# Editing an antibody Fv against Arabidopsis At4g17700

The target is the uncharacterized Arabidopsis thaliana protein At4g17700, or possibly one domain of it: MEEYEFLVRVREAGGFDIEHLMDTKPSSCVIGCREFDNNDDYNAHIVLFARMGIHKYNMIQGTNLQLSCVEKYNYRSPRVYSAFYITLIAKDPDACNSLVTFQTRVVEEGFNMTKLSCNIARPKPGPQENAALPRHSVDLEPVDVFYKGSLPEWPPEDAFNDNI

Starting Fv: VH: EVQLVESGGGVVQPGRSLRLSCSASGFTFSDYAMSWVRQAPGKGLEWVAYISYDGSNTYYPDSVKGRFTISRDNSKNTLFLQMDSLRPEDTGVYFCAREWDYEYFDYWGQGTPVTVSS VL: DIQMTQSPSSLSASVGDRVTITCRASQDISNYLTWYQQTPGKAPKLLIYDASNLQTGVPSRFSGSGSGTDYTFTISSLQPEDIATYYCQQYYRLPFTFGQGTKLQIT

The two are predicted to dock like this:
Amino acid sequence: MEEYEFLVRVREAGGFDIEHLMDTKPSSCVIGCREFDNNDDYNAHIVLFARMGIHKYNMIQGTNLQLSCVEKYNYRSPRVYSAFYITLIAKDPDACNSLVTFQTRVVEEGFNMTKLSCNIARPKPGPQENAALPRHSVDLEPVDVFYKGSLPEWPPEDAFNDNI
Amino acid sequence: EVQLVESGGGVVQPGRSLRLSCSASGFTFSDYAMSWVRQAPGKGLEWVAYISYDGSNTYYPDSVKGRFTISRDNSKNTLFLQMDSLRPEDTGVYFCAREWDYEYFDYWGQGTPVTVSS
Amino acid sequence: DIQMTQSPSSLSASVGDRVTITCRASQDISNYLTWYQQTPGKAPKLLIYDASNLQTGVPSRFSGSGSGTDYTFTISSLQPEDIATYYCQQYYRLPFTFGQGTKLQIT
């Protein structure tokens, strides 16, 4: 029951802001939290998933939000899928490049990333506190280029080895 | 293709036992949690048992807790439901269902009928 | 336990009609909701998960929406093969619970 009870608490918190629950996490639970504090920790998978979420939101809402940086992500990896709850900063060119804290949930089915789906893509609910780029925000221009007009190619195999 | 085939249903008297089986194929059985769901004649659906991918966690609603036991044999790709102390209200069609670890049921078997009548 | 209430219990419609079925949860279930289709004598079939996501291979005339406690299932243009009973189910917390079903008939 302990693992399931913890999962319910994560669901009640919405999955994106769960750091306050992690001191009660059972050892058997496959949930992790990660922060992005510098460019050396950047994960190509997480950037791909973040862009997928923004793209889905833009297509549905008719917007042009652009990924500025990934702030943090939480993941849950039971045996048959991995779910990633990604918090990121997006830039809105149509609102004087204002910054928006944005949330997306991306699910990777199976092993080896054979199927991806995005189930949540939205500006973070509630007041947008002064969203700001981290001091060490990464250079994302090359990745932004392939995001527009086509889905990204699957990252090279070595891009996955160190990041999750 | 994913296939789930239930068996072991039948007609029994109240107080007796039945053991249902579900044979799985078309997917890696040991990677998935499984459930049993029943449907009384002309009625809705009721979840009755859950088992985790490795069998280490099981859950039941109060209506069957202590009487039903879910189990699995991953080497044989088989799910089981041992139903003891059967009651007339346990009558129905019993489905095995594949699930996403405490989530929804994406594939269902065709069901096996169980009738408990005096 | 989370109780799920479907409305209506039954309805009749003509081919081509827009059909709407609602499901209300006794507490917030945060989109942890599925819709199943069960044709007579058959097993249930998953149509929609996470309240609004269409399962692979399900025709686009089916859709789902809603949030919190109130959820809606829609068939945009009813077809003869859509005669079935439709169930919602919450998976926010155990025990998993289903709505009582909506029997859909074609006039």

Numbering is sequential along each chain. Binder residues are marked VH or VL, and unmarked residues belong to the target.

The starting Fv covers a helical patch (Y4, L7, R11, E12), a loop (P78 to Y81) and the strand residues R76 and E109. All structures and outcomes are computed, and none is confirmed by experiment. Each candidate is made from the best design so far, called the reference, and compared with it.

## VL Y92→W / VL R93→S / VL F96→Y

In CDR-L3, VL Y92 lies against R11, VL R93 forms a salt bridge with E12, and VL F96 has no steady contact. What do tryptophan, serine and tyrosine do here?

Prediction: The candidate scores about level with the reference, which stays. VL W92 keeps the backbone hydrogen bond to R11 and reaches E12, but the salt bridge goes. Gains and losses may cancel.

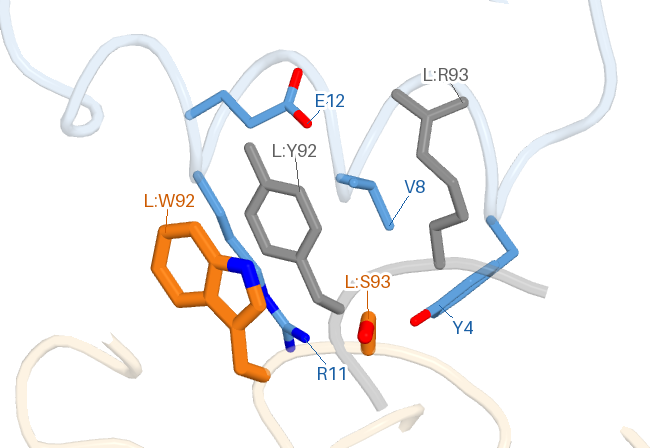
VL Y92→W / VL R93→S, with old side chains gray, new ones orange, and target Y4, V8, R11 and E12 blue. Dashes in these pictures mark polar contacts in a single prediction; a bond that most other predictions lack is treated as absent in the text.

## VH Y104→W / VL R93→N / VL F96→Y

Of these residues, only VL R93 holds the target, through E12. Does asparagine there help, alongside tryptophan at VH 104 in CDR-H3 and tyrosine at VL 96?

Prediction: Expected binding is much the same, and the edits are dropped. VL N93 hydrogen-bonds to Y4 and touches V8, perhaps offsetting the lost salt bridge. VH W104 only grazes E109.

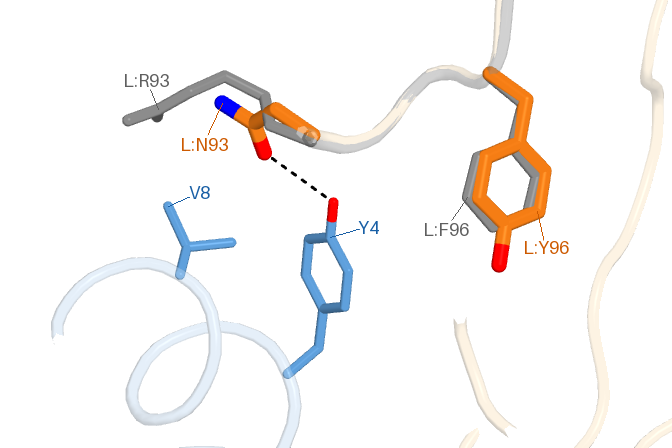
VL R93→N / VL F96→Y near Y4 and V8, with the old binder overlaid on the new pose.

## VH W100→R

VH W100 in CDR-H3 rests against Y81 and E109. How does arginine compare?

Prediction: This candidate is expected to be a stronger binder and becomes the reference. VH R100 still meets Y81 and forms a salt bridge with E109, while the VH D101 backbone gains a hydrogen bond to R76. Arginine probably fits because its long stem preserves packing while its charge complements the glutamate.

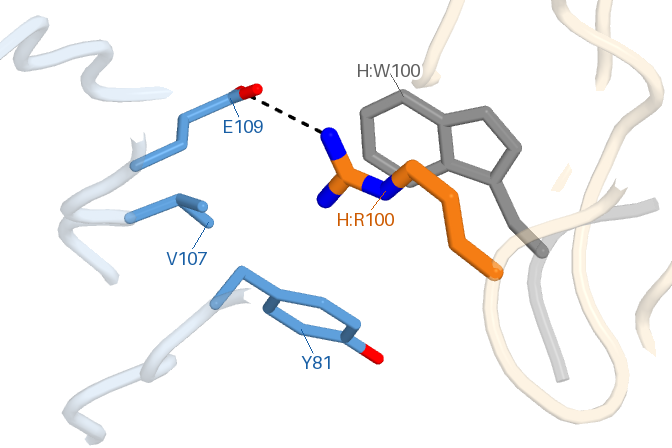
VH W100→R with Y81, V107 and E109.

## VH D31→E / VH Y32→W / VL S30→Y

In CDR-H1, VH D31 packs and pairs its charge with R79, and VH Y32 touches V80. VL S30 in CDR-L1 has no steady partner. What if all three grow?

Prediction: A weaker binder is expected, so the reference stands. VH E31 keeps the salt bridge but loses its packing, and the backbone bond from VH D101 to R76 disappears. VH W32 stays on V80, and VL Y30 reaches E12 and G14. A looser fit at R79 may matter, but no edit is isolated.

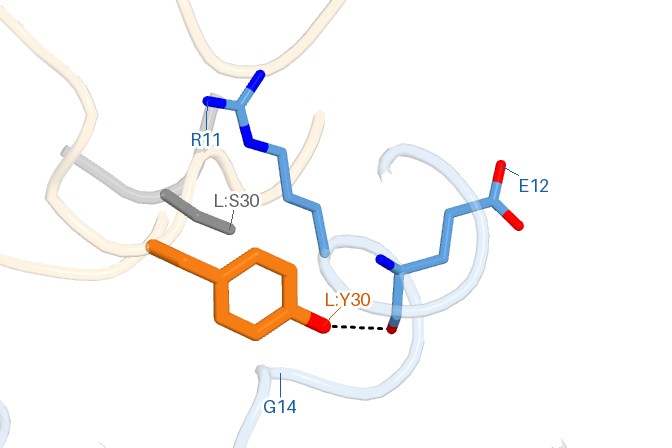
VL S30→Y with R11, E12 and G14.

## VH Y32→M

The ring of VH Y32 sits against V80. What happens with methionine instead?

Prediction: It probably scores below the reference and is not kept. Methionine still touches V80, but the pose shifts and VH Y59 leaves Y4. A flexible chain may position this loop less well than a ring.

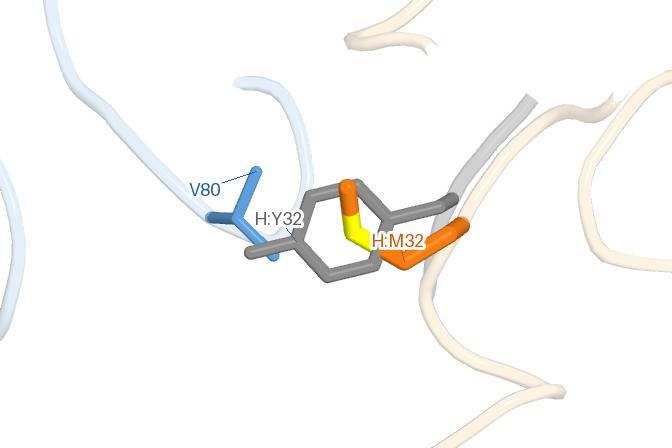
VH Y32→M beside V80.

## VH S52→K / VL S30→Y

Neither VH S52 in CDR-H2 nor VL S30 steadily contacts the target. Do the longer lysine and tyrosine make a difference?

Prediction: There is little change, and neither is retained. VH K52 forms a salt bridge with E3, while VL Y30 brushes R11 and E12. The pose shifts and VL contacts with Y85 and N119 are lost, possibly cancelling the gain.

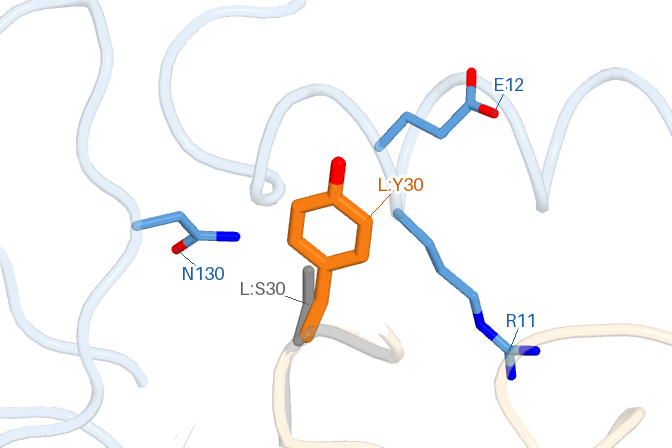
VL S30→Y near R11, E12 and N130, with the old binder overlaid on the new pose.

## VH S52→K / VH P61→A

Like VH S52, the framework residue VH P61 has no steady contact. How does the lysine fare when this proline becomes alanine?

Prediction: The pair roughly ties with the reference, which remains. VH K52 again pairs with E3, and VH A61 stays off the target. In the shifted pose VL Y92 loses packing against R11 and E12, which may balance the new bridge.

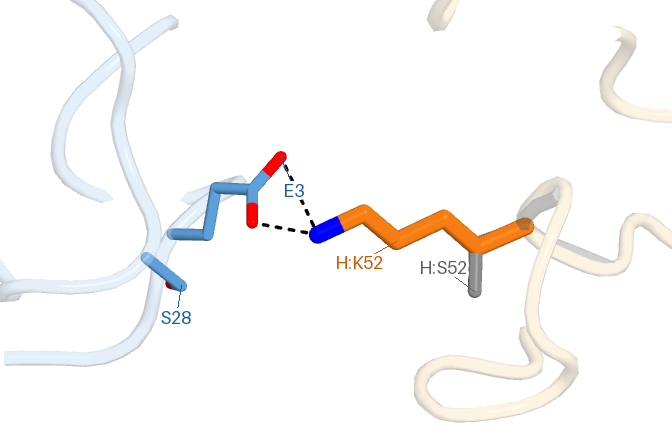
VH S52→K near E3 and S28, with the old binder overlaid on the new pose.

## VH S52→K / VH Y104→W / VL N53→Y

VL N53 in CDR-L2 skims K56 and S117 to N119, while VH S52 and VH Y104 lack steady partners. What does tyrosine at VL 53 bring, together with the VH lysine and tryptophan?

Prediction: The candidate scores slightly above the reference, and all three edits carry forward. The pose shifts, with VL Y53 lying along S117 to N119 and hydrogen-bonding to K56 and the backbone of C118 and N119. VH K52 pairs with E3, and VH W104 has no steady contact. Tyrosine's reach plausibly helps, although its share cannot be separated.

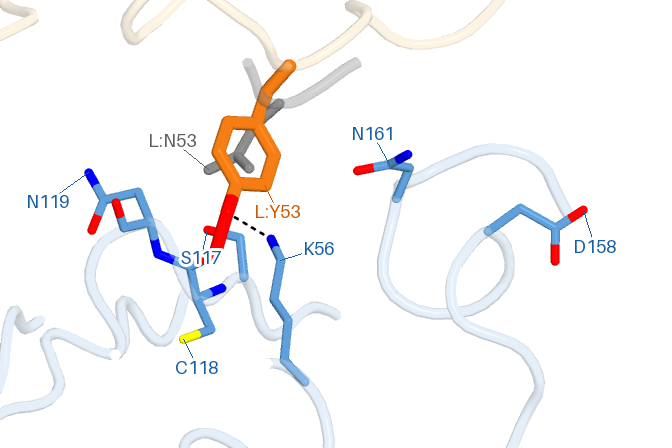
VL N53→Y with surrounding residues including K56, S117, C118 and N119.

## VH Y32→W / VH D54→E

VH Y32 contacts V80, whereas VH D54 in CDR-H2 holds nothing steadily. What follows from a larger ring and a longer acid?

Prediction: Modelled binding hardly moves, so both are set aside. VH W32 covers the same valine and VH E54 finds no partner, suggesting that the extra size goes unused.

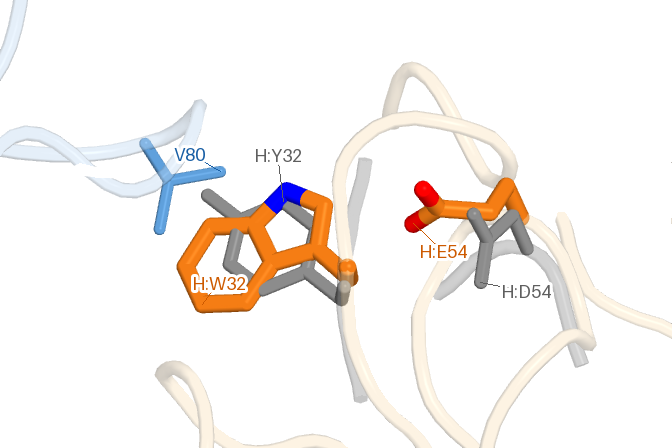
VH Y32→W / VH D54→E with V80.

## VH E103→W

VH E103 in CDR-H3 touches Y81 and hydrogen-bonds to it. What does tryptophan do in its place?

Prediction: The candidate is expected to be a weaker binder and is discarded. VH W103 meets R11, R76 and R105 instead of Y81, the pose shifts, and VL Y92 loses its backbone bond to R11. An acid likely suits these arginine-rich surroundings better than a bulky neutral ring.

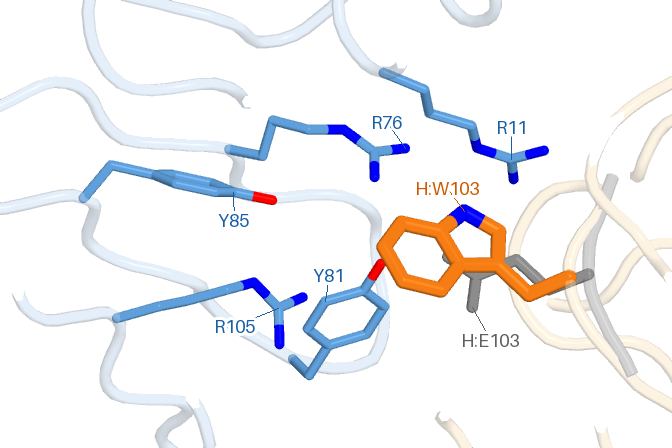
VH E103→W among R11, R76, Y81, Y85 and R105, with the old binder overlaid on the new pose.

## VL R93→N / VL F96→Y

VL R93 still pairs with E12, and VL F96 still lacks a steady contact. How do asparagine and tyrosine fare on the present reference?

Prediction: They score above it, giving a new reference. VL N93 gives up the salt bridge and settles against V8, while VL Y96 stays off the target. Elsewhere, VH K52 gains a hydrogen bond to the S28 backbone, and VH Y102 gains one to E3. The same pair makes no difference earlier, with VH Y104→W on the starting Fv, so its benefit seems to depend on the other accepted edits.

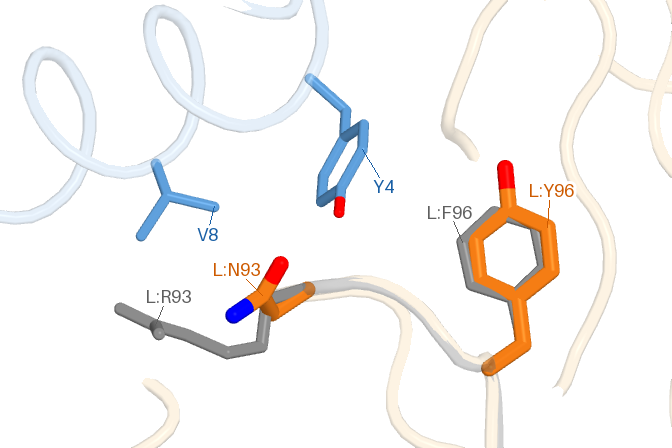
VL R93→N / VL F96→Y beside Y4 and V8, with the old binder overlaid on the new pose.

## VH T58→K / VH P61→A / VL S30→R

VH T58 in CDR-H2 and VH P61 have no steady contacts, and VL S30 now grazes A132 and R135. Do lysine, alanine and arginine alter the result?

Prediction: The candidate scores about the same and is passed over. VL R30 touches E12 and hydrogen-bonds to the backbone of R11 and L133, while neither VH edit engages. Such bonds may do little more than replace bonds to water.

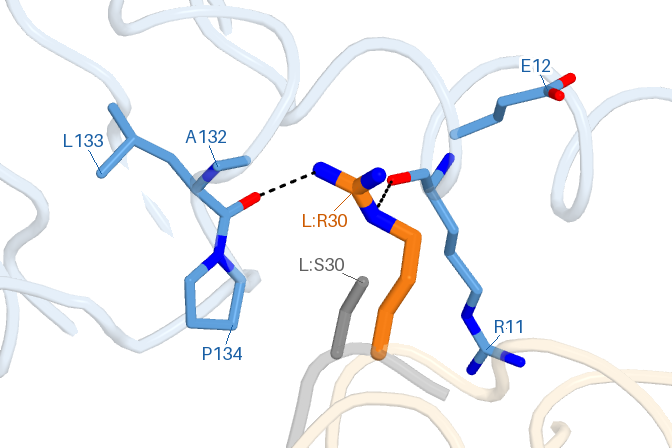
VL S30→R with R11, E12, A132, L133 and P134.

## VL N31→S

VL N31 in CDR-L1 leans on H136. What does the shorter serine do?

Prediction: Similar binding is expected, and the reference is unchanged. VL S31 contacts R135 instead, adding a hydrogen bond through its own backbone, in what appears to be an even trade.

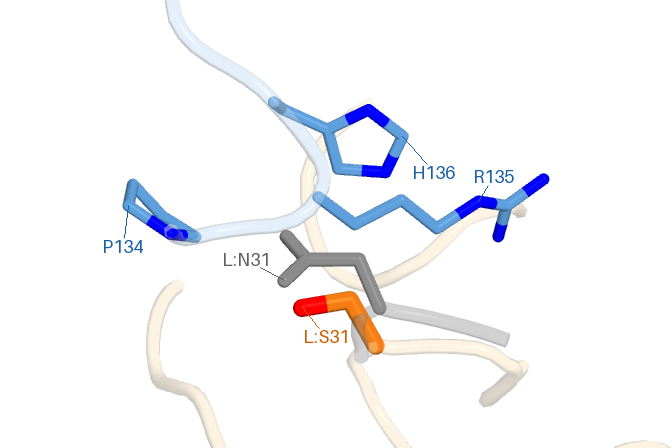
VL N31→S with P134, R135 and H136.

## VH Y32→W

VH Y32 remains against V80. What is the effect of tryptophan alone?

Prediction: It scores on a par with the reference, so tyrosine stays. The V80 contact persists, and either ring seems adequate. This hints that the earlier loss with VH D31→E / VH Y32→W / VL S30→Y is not due to tryptophan alone.

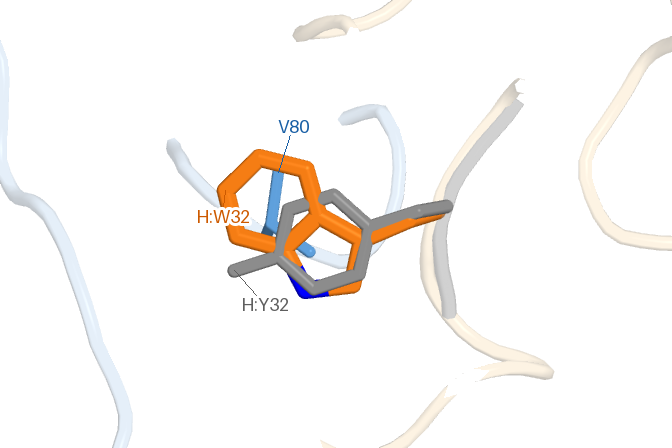
VH Y32→W beside V80.

## VL L94→W

VL L94 in CDR-L3 nestles against Y4. How does a larger hydrophobic side chain perform?

Prediction: Tryptophan scores below the reference and is rejected. It still meets Y4, but VH K52 loses its packing against E3 and its bond to S28, and VH Y59 loses packing against E2. The bulk may disturb the fit around the target's N-terminus.

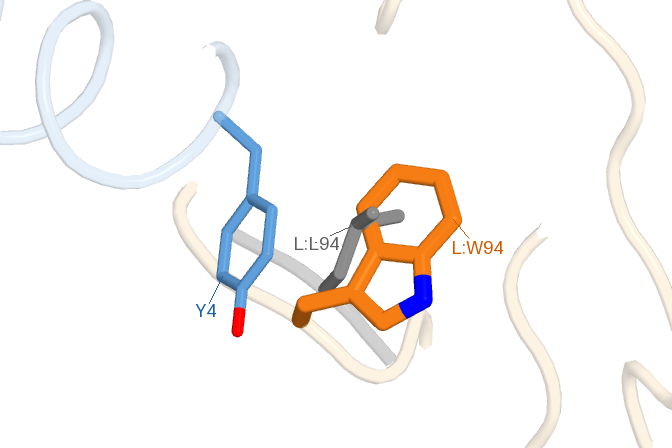
VL L94→W beside Y4.

## The final design and what the target wants

The best design carries VH S52→K / VH W100→R / VH Y104→W / VL N53→Y / VL R93→N / VL F96→Y. It is expected to be a far stronger binder than the starting Fv, with moderate confidence in the modelled interface.

Final Fv: VH: EVQLVESGGGVVQPGRSLRLSCSASGFTFSDYAMSWVRQAPGKGLEWVAYIKYDGSNTYYPDSVKGRFTISRDNSKNTLFLQMDSLRPEDTGVYFCARERDYEWFDYWGQGTPVTVSS VL: DIQMTQSPSSLSASVGDRVTITCRASQDISNYLTWYQQTPGKAPKLLIYDASYLQTGVPSRFSGSGSGTDYTFTISSLQPEDIATYYCQQYYNLPYTFGQGTKLQIT

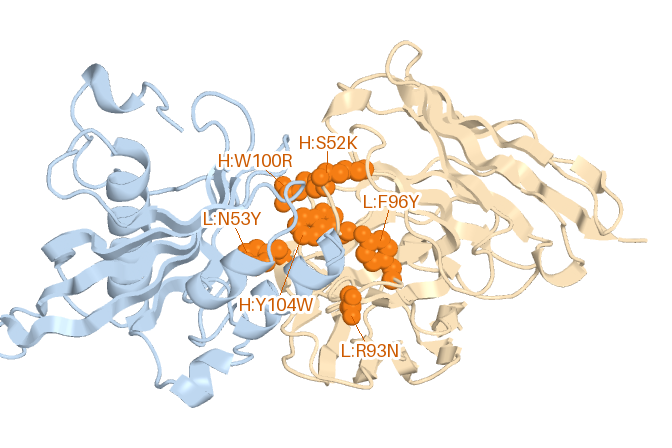
The final complex, with the target pale blue, the binder pale orange, and side chains that differ from the start as orange spheres.

The predictions favor a CDR-H3 that matches the target's charges. Arginine at VH 100, facing E109, is the only gain traced to a single edit. Beside it, VH D101 pairs with R76, VH Y102 covers Y4 and L7, and VH E103 hydrogen-bonds to Y81.

Around this core, the favored design keeps aspartate at VH 31 for R79, an aromatic ring at VH 32 for V80, leucine at VL 94 for Y4, and CDR-L3 backbone bonds to R11. Lysine at VH 52 for E3, tyrosine at VL 53 for N119 and H136, and asparagine at VL 93 for V8 are supported only in combinations.

The predictions argue against tryptophan at VH 103 or VL 94, and probably against methionine at VH 32. Larger residues at VL 30 add contacts without evident benefit in the combinations tried, so a new contact is best judged together with what happens across the rest of the interface.